# Editing a nanobody against a DUF2262 domain-containing protein

A tryptophan in a loop distinguishes this site on a DUF2262 domain-containing protein from an Armatimonadota bacterium, which also takes in a helix and a β-strand. The binder is a nanobody. None of these designs was made or assayed, and all structures and binding outcomes are computed.

Target sequence: MRETRITDPVIGELKWEGDRWTGELRLSPRRKTEINISVPDDSEEVPDAARERFAWIMANEKRLRLAVAERMRGDVWSDDPEDTSLSAEQFAERIVAENIDLLAEPKSSEEGAIDFSMWYDDDMLFGGHVLISDFTKDGELLKVEVHG

Starting nanobody: DVQLVESGGGLVQAGGSLRVSCAASGRTFNDLPMGWFRQAPGKEREFVAAIIIKSVILYYADSVKGRFTISRDSAKNTVYLQMNSLKPEDTAVYYCAAGEPSKGKPPPRPDNYKYWGQGTQVTVSS

Folding the sequences together gives this model.
């Protein structure tokens, strides 16, 4: 029986789900953020690359959220002036990370290599959907999918 | 004079795949939604998928998520819809649509689209 729960020195409390590690953290007082950590084939260890990516994301979280905000603020699904006139900073304060996907290896796409994804609660700006935002390893926003 | 021209429709068996294209002429739609709606006989036209080409912002109807992929070739002012795992209920006329600036309305609503193609038939047999 393999160990199902660990305390990772960088990421904190993690649970093995049989094919990936999961954890929870709090980036905002408004909700918990899940983290999903993929592992290479035949591995059950938390990758060093995942620890490095996690630390980098924590140091850059506001910048990542601002990039999503700048991309999306002109396209909100609302006629309410409070929603349509948001600055990037105001929009970024409205969205909250609900999930972080750390990939074992970059995933090829037509827009570039996806290294990780940030899933944002949309605060009803897009009808109660999730903003799945795909980033390169250097934090370049490749695309946003409005997911419901 | 704006024109949207669909192509790639046809007959395919359930579980199969088909790719439809929409080429726009007369103006550039890089910062406007372009996408796909469909209408089966006796039903209302329904949203399928849309993309804002320049920003790469994607929208999908729940019924097609995971099966359909919208993409673009901005150099050709063209969007594509790759339809995989097709079901008989996907049978419809598929219409290309392109939006209008300054509306501020969400891409799923047909009222937000000014330009429409003539449609291409997709038929999925069991």
């Amino acid at each position: 029986m393999r160990e199902t729960r660990i305390t990772d020195p960088v990421i904190g409390e993690l649970k093995w789900e049989g094919d990936r590690w999961t954890g929870e953290l709090r980036l905002s007082p408004r909700r918990k953020t899940e983290i999903n950590i993929s592992v290479p084939d035949d591995s059950e260890e938390v990758p060093d690359a995942a620890r490095e990516r996690f630390a980098w994301i924590m140091a850059n979280e506001k910048r990542l959220r601002l990039a999503v905000a700048e991309r999306m603020r002109g396209d909100v699904w609302s006629d309410d002036p409070e929603d349509t006139s948001l600055s990037a900073e105001q929009f970024a304060e409205r969205i909250v990370a609900e999930n972080i996907d750390l990939l074992a290896e970059p995933k090829s796409s037509e827009e570039g290599a996806i290294d990780f994804s940030m899933w944002y609660d949309d605060d009803m700006l897009f009808g109660g959907h999730v903003l799945i935002s795909d980033f390169t390893k250097d934090g370049e926003l490749l695309k946003v999918e409005v997911h419901g | 004079d704006v024109q949207l021209v669909e192509s790639g429709g046809g007959l395919v068996q359930a579980g199969g795949s088909l790719r439809v294209s929409c080429a726009a002429s007369g103006r550039t739609f890089n910062d406007l939604p372009m996408g796909w709606f469909r209408q089966a006989p006796g039903k209302e036209r329904e949203f399928v998928a849309a993309i804002i080409i320049k920003s790469v912002i994607l929208y999908y109807a729940d019924s097609v998520k995971g099966r359909f992929t919208i993409s673009r070739d901005s150099a050709k002012n063209t969007v594509y819809l790759q339809m995989n795992s097709l079901k008989p209920e996907d049978t419809a006329v598929y219409y290309c649509a392109a939006g209008e600036p300054s509306k501020g309305k969400p891409p799923p609503r047909p009222d937000n689209y000014k330009y429409w193609g003539q449609g291409t038939q997709v038929t999925v047999s069991s």

Numbering runs sequentially along each chain, without an antibody scheme. Initially, the binder's CDR2 pairs backbone to backbone with target Val144 and Val146 and rests against helix residues Arg71 and Met72. CDR3 prolines meet the target's tryptophan, Trp77. Each round edits the incumbent, the best binder so far, and is judged against it.

## Round 1: tyrosine in place of Ile57

Binding is evaluated for tyrosine in place of Ile57, which is predicted to hurt it severely. This CDR2 isoleucine lies against target Arg71 and Met72. The variant has no reliable pose, but an aromatic ring may be too large for that space.

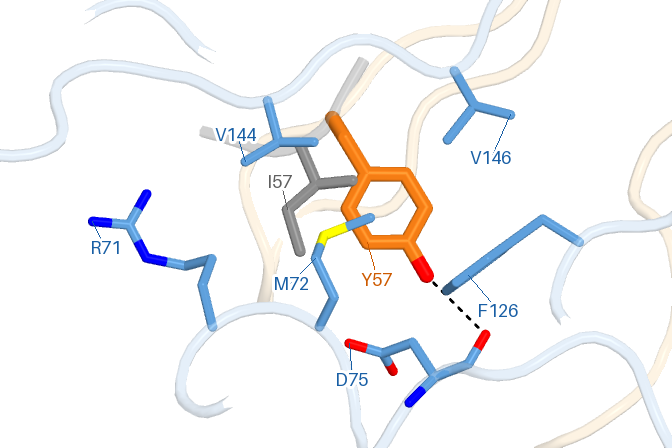
Tyrosine (orange) in place of Ile57 (gray), with target residues (blue) including Arg71 and Met72. Dashes in these pictures mark polar contacts in a single prediction; the text goes by what most predictions agree on, which may be fewer bonds.

## Round 2: methionine in place of Leu58, asparagine in place of Pro106

With methionine at 58 and asparagine at 106, the modelled interface binds about as well as before. Met58 preserves CDR2's backbone hydrogen bonds to target Val144 and Val146 and adds contact with Lys143 and Glu145. In CDR3, Asn106 meets target Trp77 as the proline does. Binder Tyr60 and Asp62 also gain contacts, to no net benefit, and neither edit is kept.

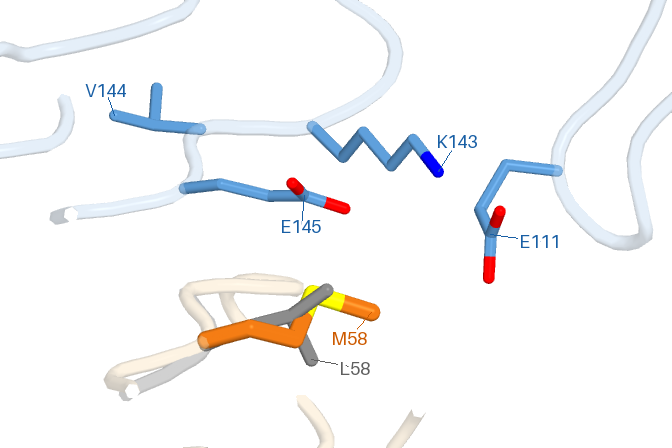
Methionine in place of Leu58, beside target Lys143, Val144 and Glu145.

## Round 3: lysine in place of Ser55, valine in place of Ile57

The Lys55 and Val57 variant is predicted to outperform the incumbent. In CDR2, Lys55 retains the serine's backbone hydrogen bond and packing with target Arg71, while its long, positive side chain adds a salt bridge to Asp75. Val57 keeps the isoleucine's partners. The bridge is a plausible cause, though this round cannot separate the edits. Both carry forward.

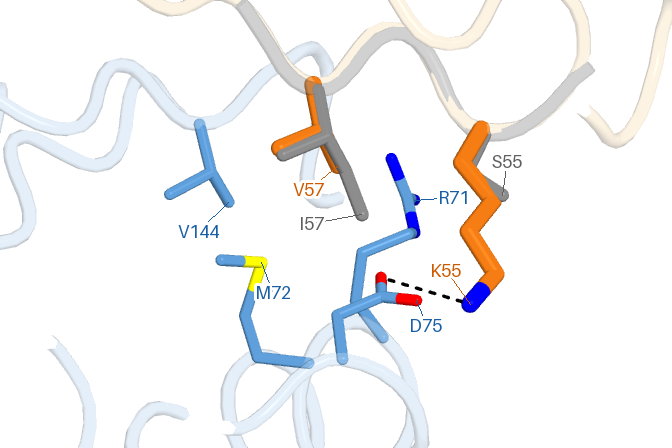
Lysine in place of Ser55 and valine in place of Ile57, near target Arg71, Met72 and Asp75.

## Round 4: tyrosine in place of Val57, phenylalanine in place of Pro106

Taken together, tyrosine at 57 and phenylalanine at 106 appear to disfavor predicted binding strongly. Rings replace compact residues facing the target's helix and Trp77, and no dependable pose emerges. Tyr57 is damaging alone in round 1, so the effect of Phe106 remains unknown.

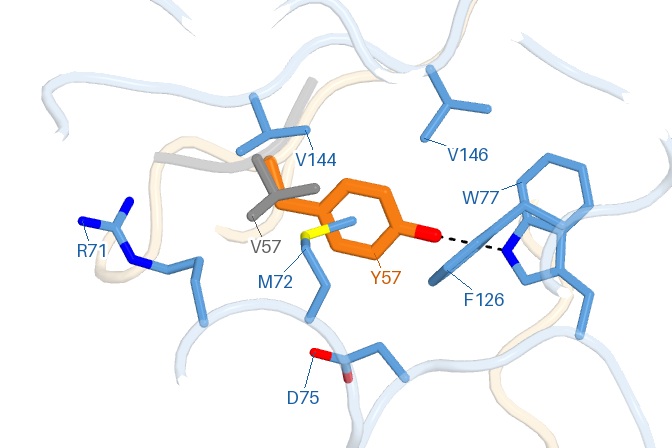
Tyrosine in place of Val57, near target Arg71, Met72 and Trp77.

## Round 5: glutamine in place of Leu58, tyrosine in place of Gly104

With glutamine at 58 and tyrosine at 104, computed engagement is greatly reduced, and the pose is uncertain. The incumbent's Leu58 lies across target Lys143 and Glu145, while Gly104 in CDR3 grazes the Trp77 loop. Either added polarity at 58 or added bulk at 104 could be responsible.

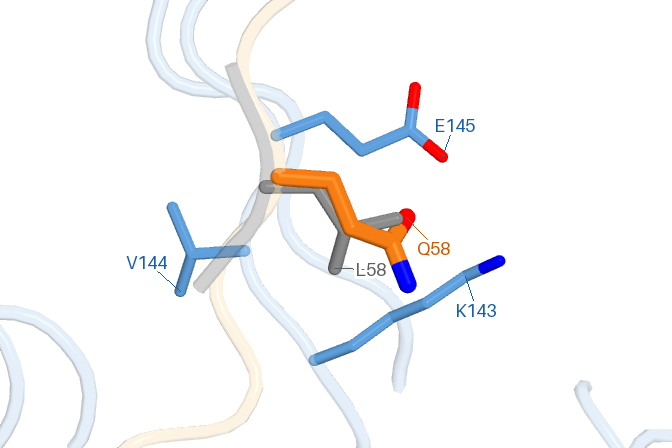
Glutamine in place of Leu58, laid onto the earlier design's pose beside target Lys143, Val144 and Glu145.

## Round 6: valine in place of Ile52, arginine in place of Leu58

Valine at 52 and arginine at 58 are evaluated jointly and are expected to hurt binding badly. Ile52 in CDR2 only brushes target Asp75. Arginine might complement target Glu145, but it would also neighbor the positive Lys143. With no trustworthy pose and paired edits, the cause stays unresolved.

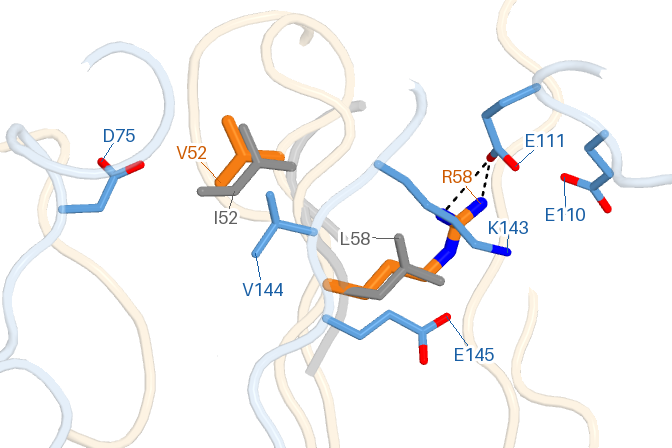
Arginine in place of Leu58 and valine in place of Ile52, near target Asp75, Lys143 and Glu145.

## Round 7: isoleucine in place of Gly104

For the Ile104 variant, the interface is predicted to bind far worse, and no convincing pose is found. Gly104 makes only glancing contact with target Val76 through Asp79. There may be no room for a bulky side chain, or CDR3 may need glycine's backbone freedom. Either reading also fits round 5.

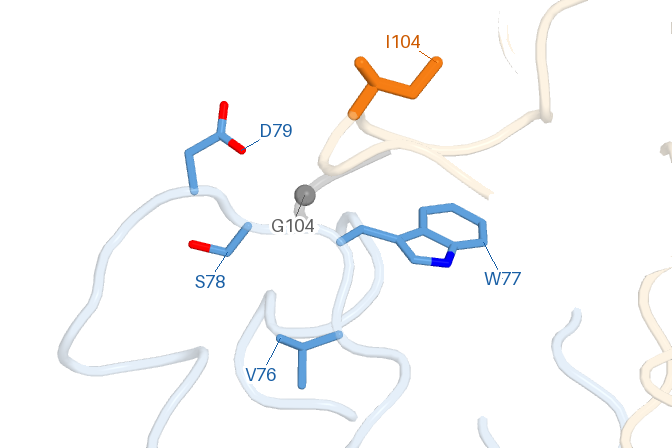
Isoleucine in place of Gly104, laid onto the earlier design's pose near target Val76, Trp77, Ser78 and Asp79.

## Round 8: isoleucine in place of Val57

The Ile57 variant's modelled binding surpasses the incumbent's, and the edit is kept. Its target partners remain Arg71 and Met72, but the extra carbon probably fills the space more snugly. This design differs from the start only by Lys55, so the lysine can now be credited with round 3's gain.

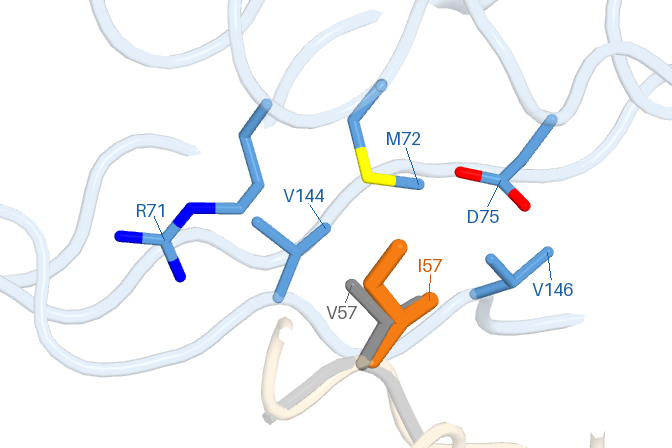
Isoleucine in place of Val57, beside target Arg71 and Met72.

## Round 9: asparagine in place of Pro106, threonine in place of Pro108

As a pair, asparagine at 106 and threonine at 108 appear to favor predicted binding, and both are retained. Asn106 stays against target Trp77, Thr108 largely withdraws from it, and binder Lys105 moves into contact. Removing rigid prolines may let CDR3 settle differently around the indole ring. Neither edit is isolated, and Asn106 brings no net gain in round 2.

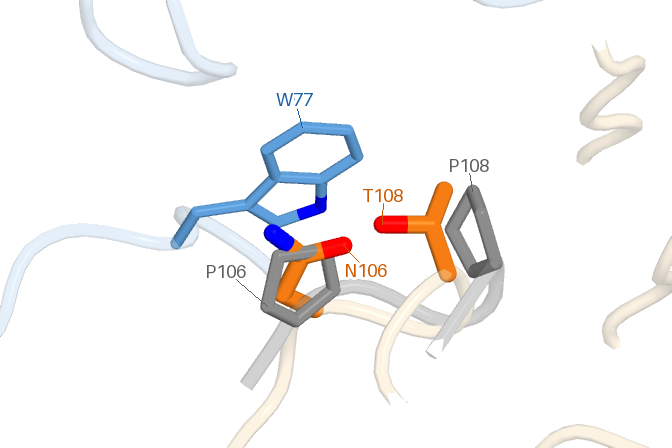
Asparagine in place of Pro106 and threonine in place of Pro108, around target Trp77.

## Round 10: valine in place of Tyr59

Valine at 59 improves computed engagement, and this variant becomes the incumbent. Both residues contact target Trp77 and Val146 from CDR2, so the contacts do not explain the gain. A smaller nonpolar side chain may fit between them more easily, and valine suits a strand backbone.

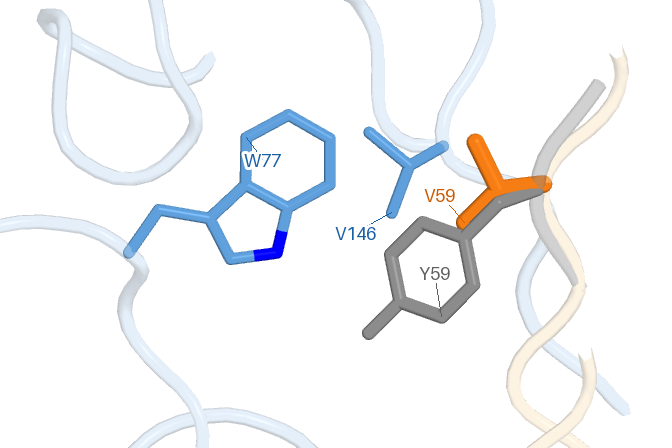
Valine in place of Tyr59, with target Trp77 and Val146.

## Round 11: methionine in place of Ile57, isoleucine in place of Leu58

Evaluated together, methionine at 57 and isoleucine at 58 are predicted to hurt binding greatly. The incumbent's Ile57 now touches target Met72 and Asp75; methionine gives up Asp75 and reaches Phe126 and Val146. Ile58 keeps the strand pairing but trades target Glu145 for Lys143, and binder Lys65 loses its hydrogen bond to target His147. Altered side-chain shape at either position may unsettle the fit.

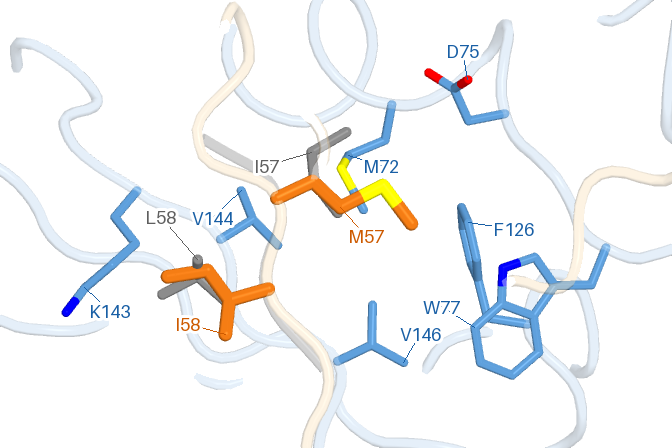
Methionine in place of Ile57 and isoleucine in place of Leu58, near target Met72, Phe126, Lys143 and Val146.

## Round 12: arginine in place of Lys55

For the Arg55 variant, the modelled interface binds worse. Arginine preserves the contacts with target Arg71 and the bridge to Asp75. Despite gains elsewhere, binder Ile52 and Ile57 leave Asp75, and the hydrogen bond from binder Lys65 to target His147 disappears. The broader guanidinium group may displace CDR2, so charge alone seems insufficient.

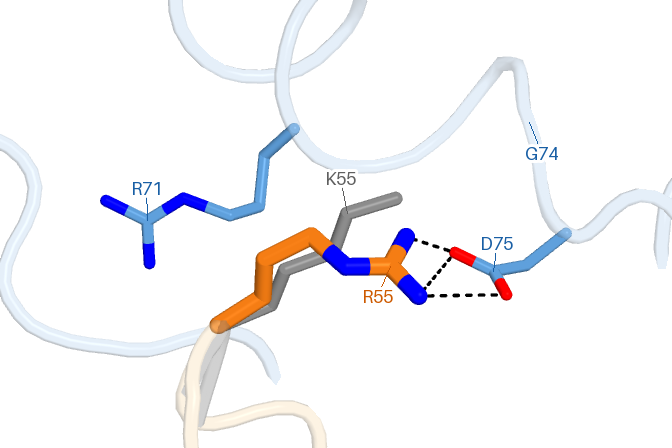
Arginine in place of Lys55, near target Arg71, Gly74 and Asp75.

## Round 13: phenylalanine in place of Leu58

The Phe58 variant is expected to underperform the incumbent by a wide margin. The ring adds target Glu111 and Lys143 to the leucine's contacts, and strand pairing persists. However, binder Lys55 loses its packing on target Arg71, Ile57 leaves Asp75, and Lys65 no longer hydrogen-bonds to His147. Accommodating a rigid ring seems to cost more than it provides.

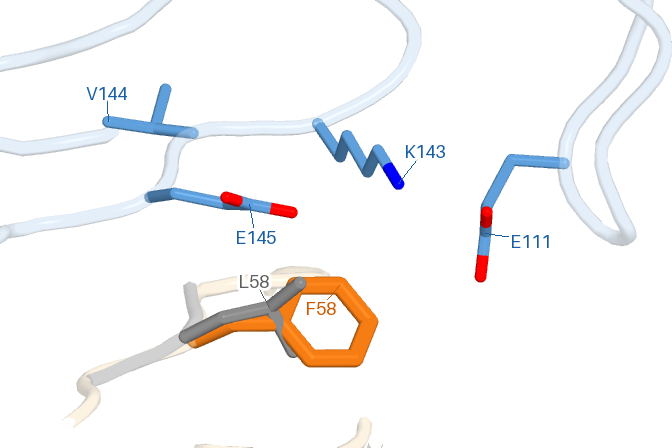
Phenylalanine in place of Leu58, beside target Glu111, Lys143 and Glu145.

## Round 14: leucine in place of Ile52, threonine in place of Ile57

In combination, leucine at 52 and threonine at 57 appear strongly unfavorable to predicted binding, leaving no credible pose. Both isoleucines touch target Asp75, and Ile57 also meets Met72. A hydroxyl may suit that methionine poorly, although leucine's different branching could equally be at fault.

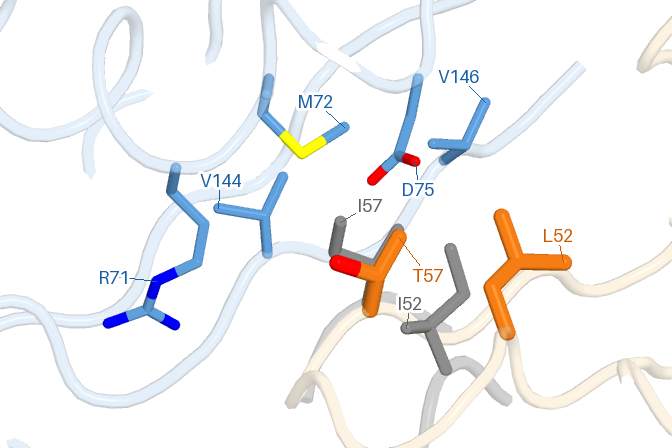
Leucine in place of Ile52 and threonine in place of Ile57, near target Arg71, Met72 and Asp75.

## Round 15: glycine in place of Asn106

Glycine at 106 sharply reduces computed engagement. It scarcely reaches target Trp77, and binder Lys105 loses that contact too. A new backbone hydrogen bond between binder Gly104 and target Ser78 does not compensate. Position 106 appears to need a side chain to hold CDR3 against the indole.

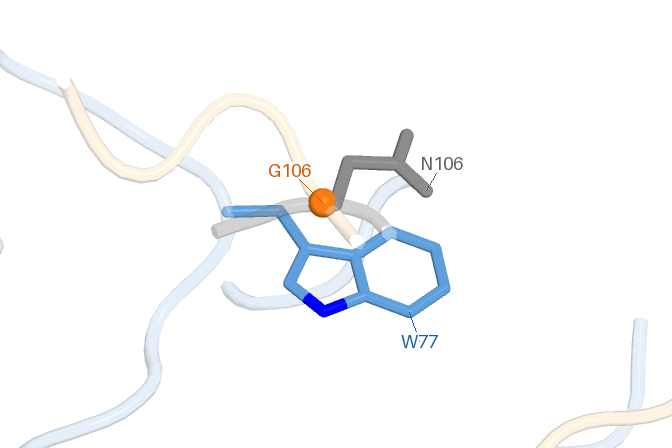
Glycine in place of Asn106, beside target Trp77.

## The resulting design

The best design comes from round 10 and carries Lys55, Val59, Asn106 and Thr108. Its interface is modelled with confidence, and its predicted binding far exceeds that of the start.

Final sequence: DVQLVESGGGLVQAGGSLRVSCAASGRTFNDLPMGWFRQAPGKEREFVAAIIIKKVILVYADSVKGRFTISRDSAKNTVYLQMNSLKPEDTAVYYCAAGEPSKGKNPTRPDNYKYWGQGTQVTVSS

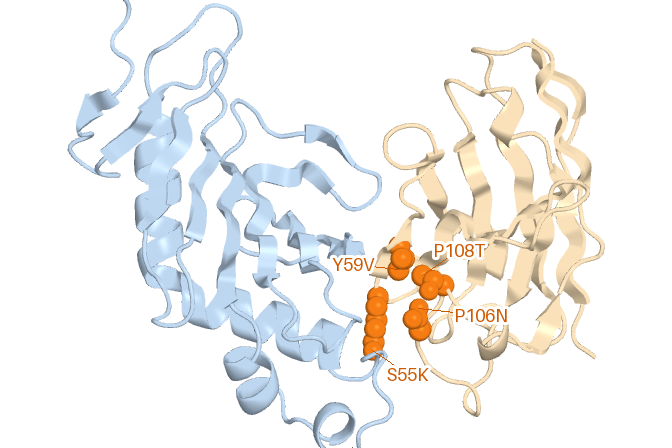
The final complex, with the target pale blue, the binder pale orange and side chains that differ from the start as orange spheres.

## What the predictions favor

The predictions favor a CDR2 whose Val56 and Leu58 pair with the target strand at Val144 and Val146. In the framework, binder Tyr60 meets target Glu145, Lys65 meets His147, and Arg72 bridges to Glu111. Binder position 55 prefers lysine for target Asp75, position 57 isoleucine against Met72, and position 59 a compact valine between Trp77 and Val146. Leucine suits 58, with methionine tolerated in one pairing. Binder residues 105 to 107 cover target Trp77, best with Asn106 and Thr108 together.

The predictions argue against tyrosine at 57, phenylalanine at 58, arginine at 55, bulk at 104 and glycine at 106. Ile52 is safest left unchanged, although it is only ever edited alongside another residue. Throughout, close fit appears to matter more than additional contacts.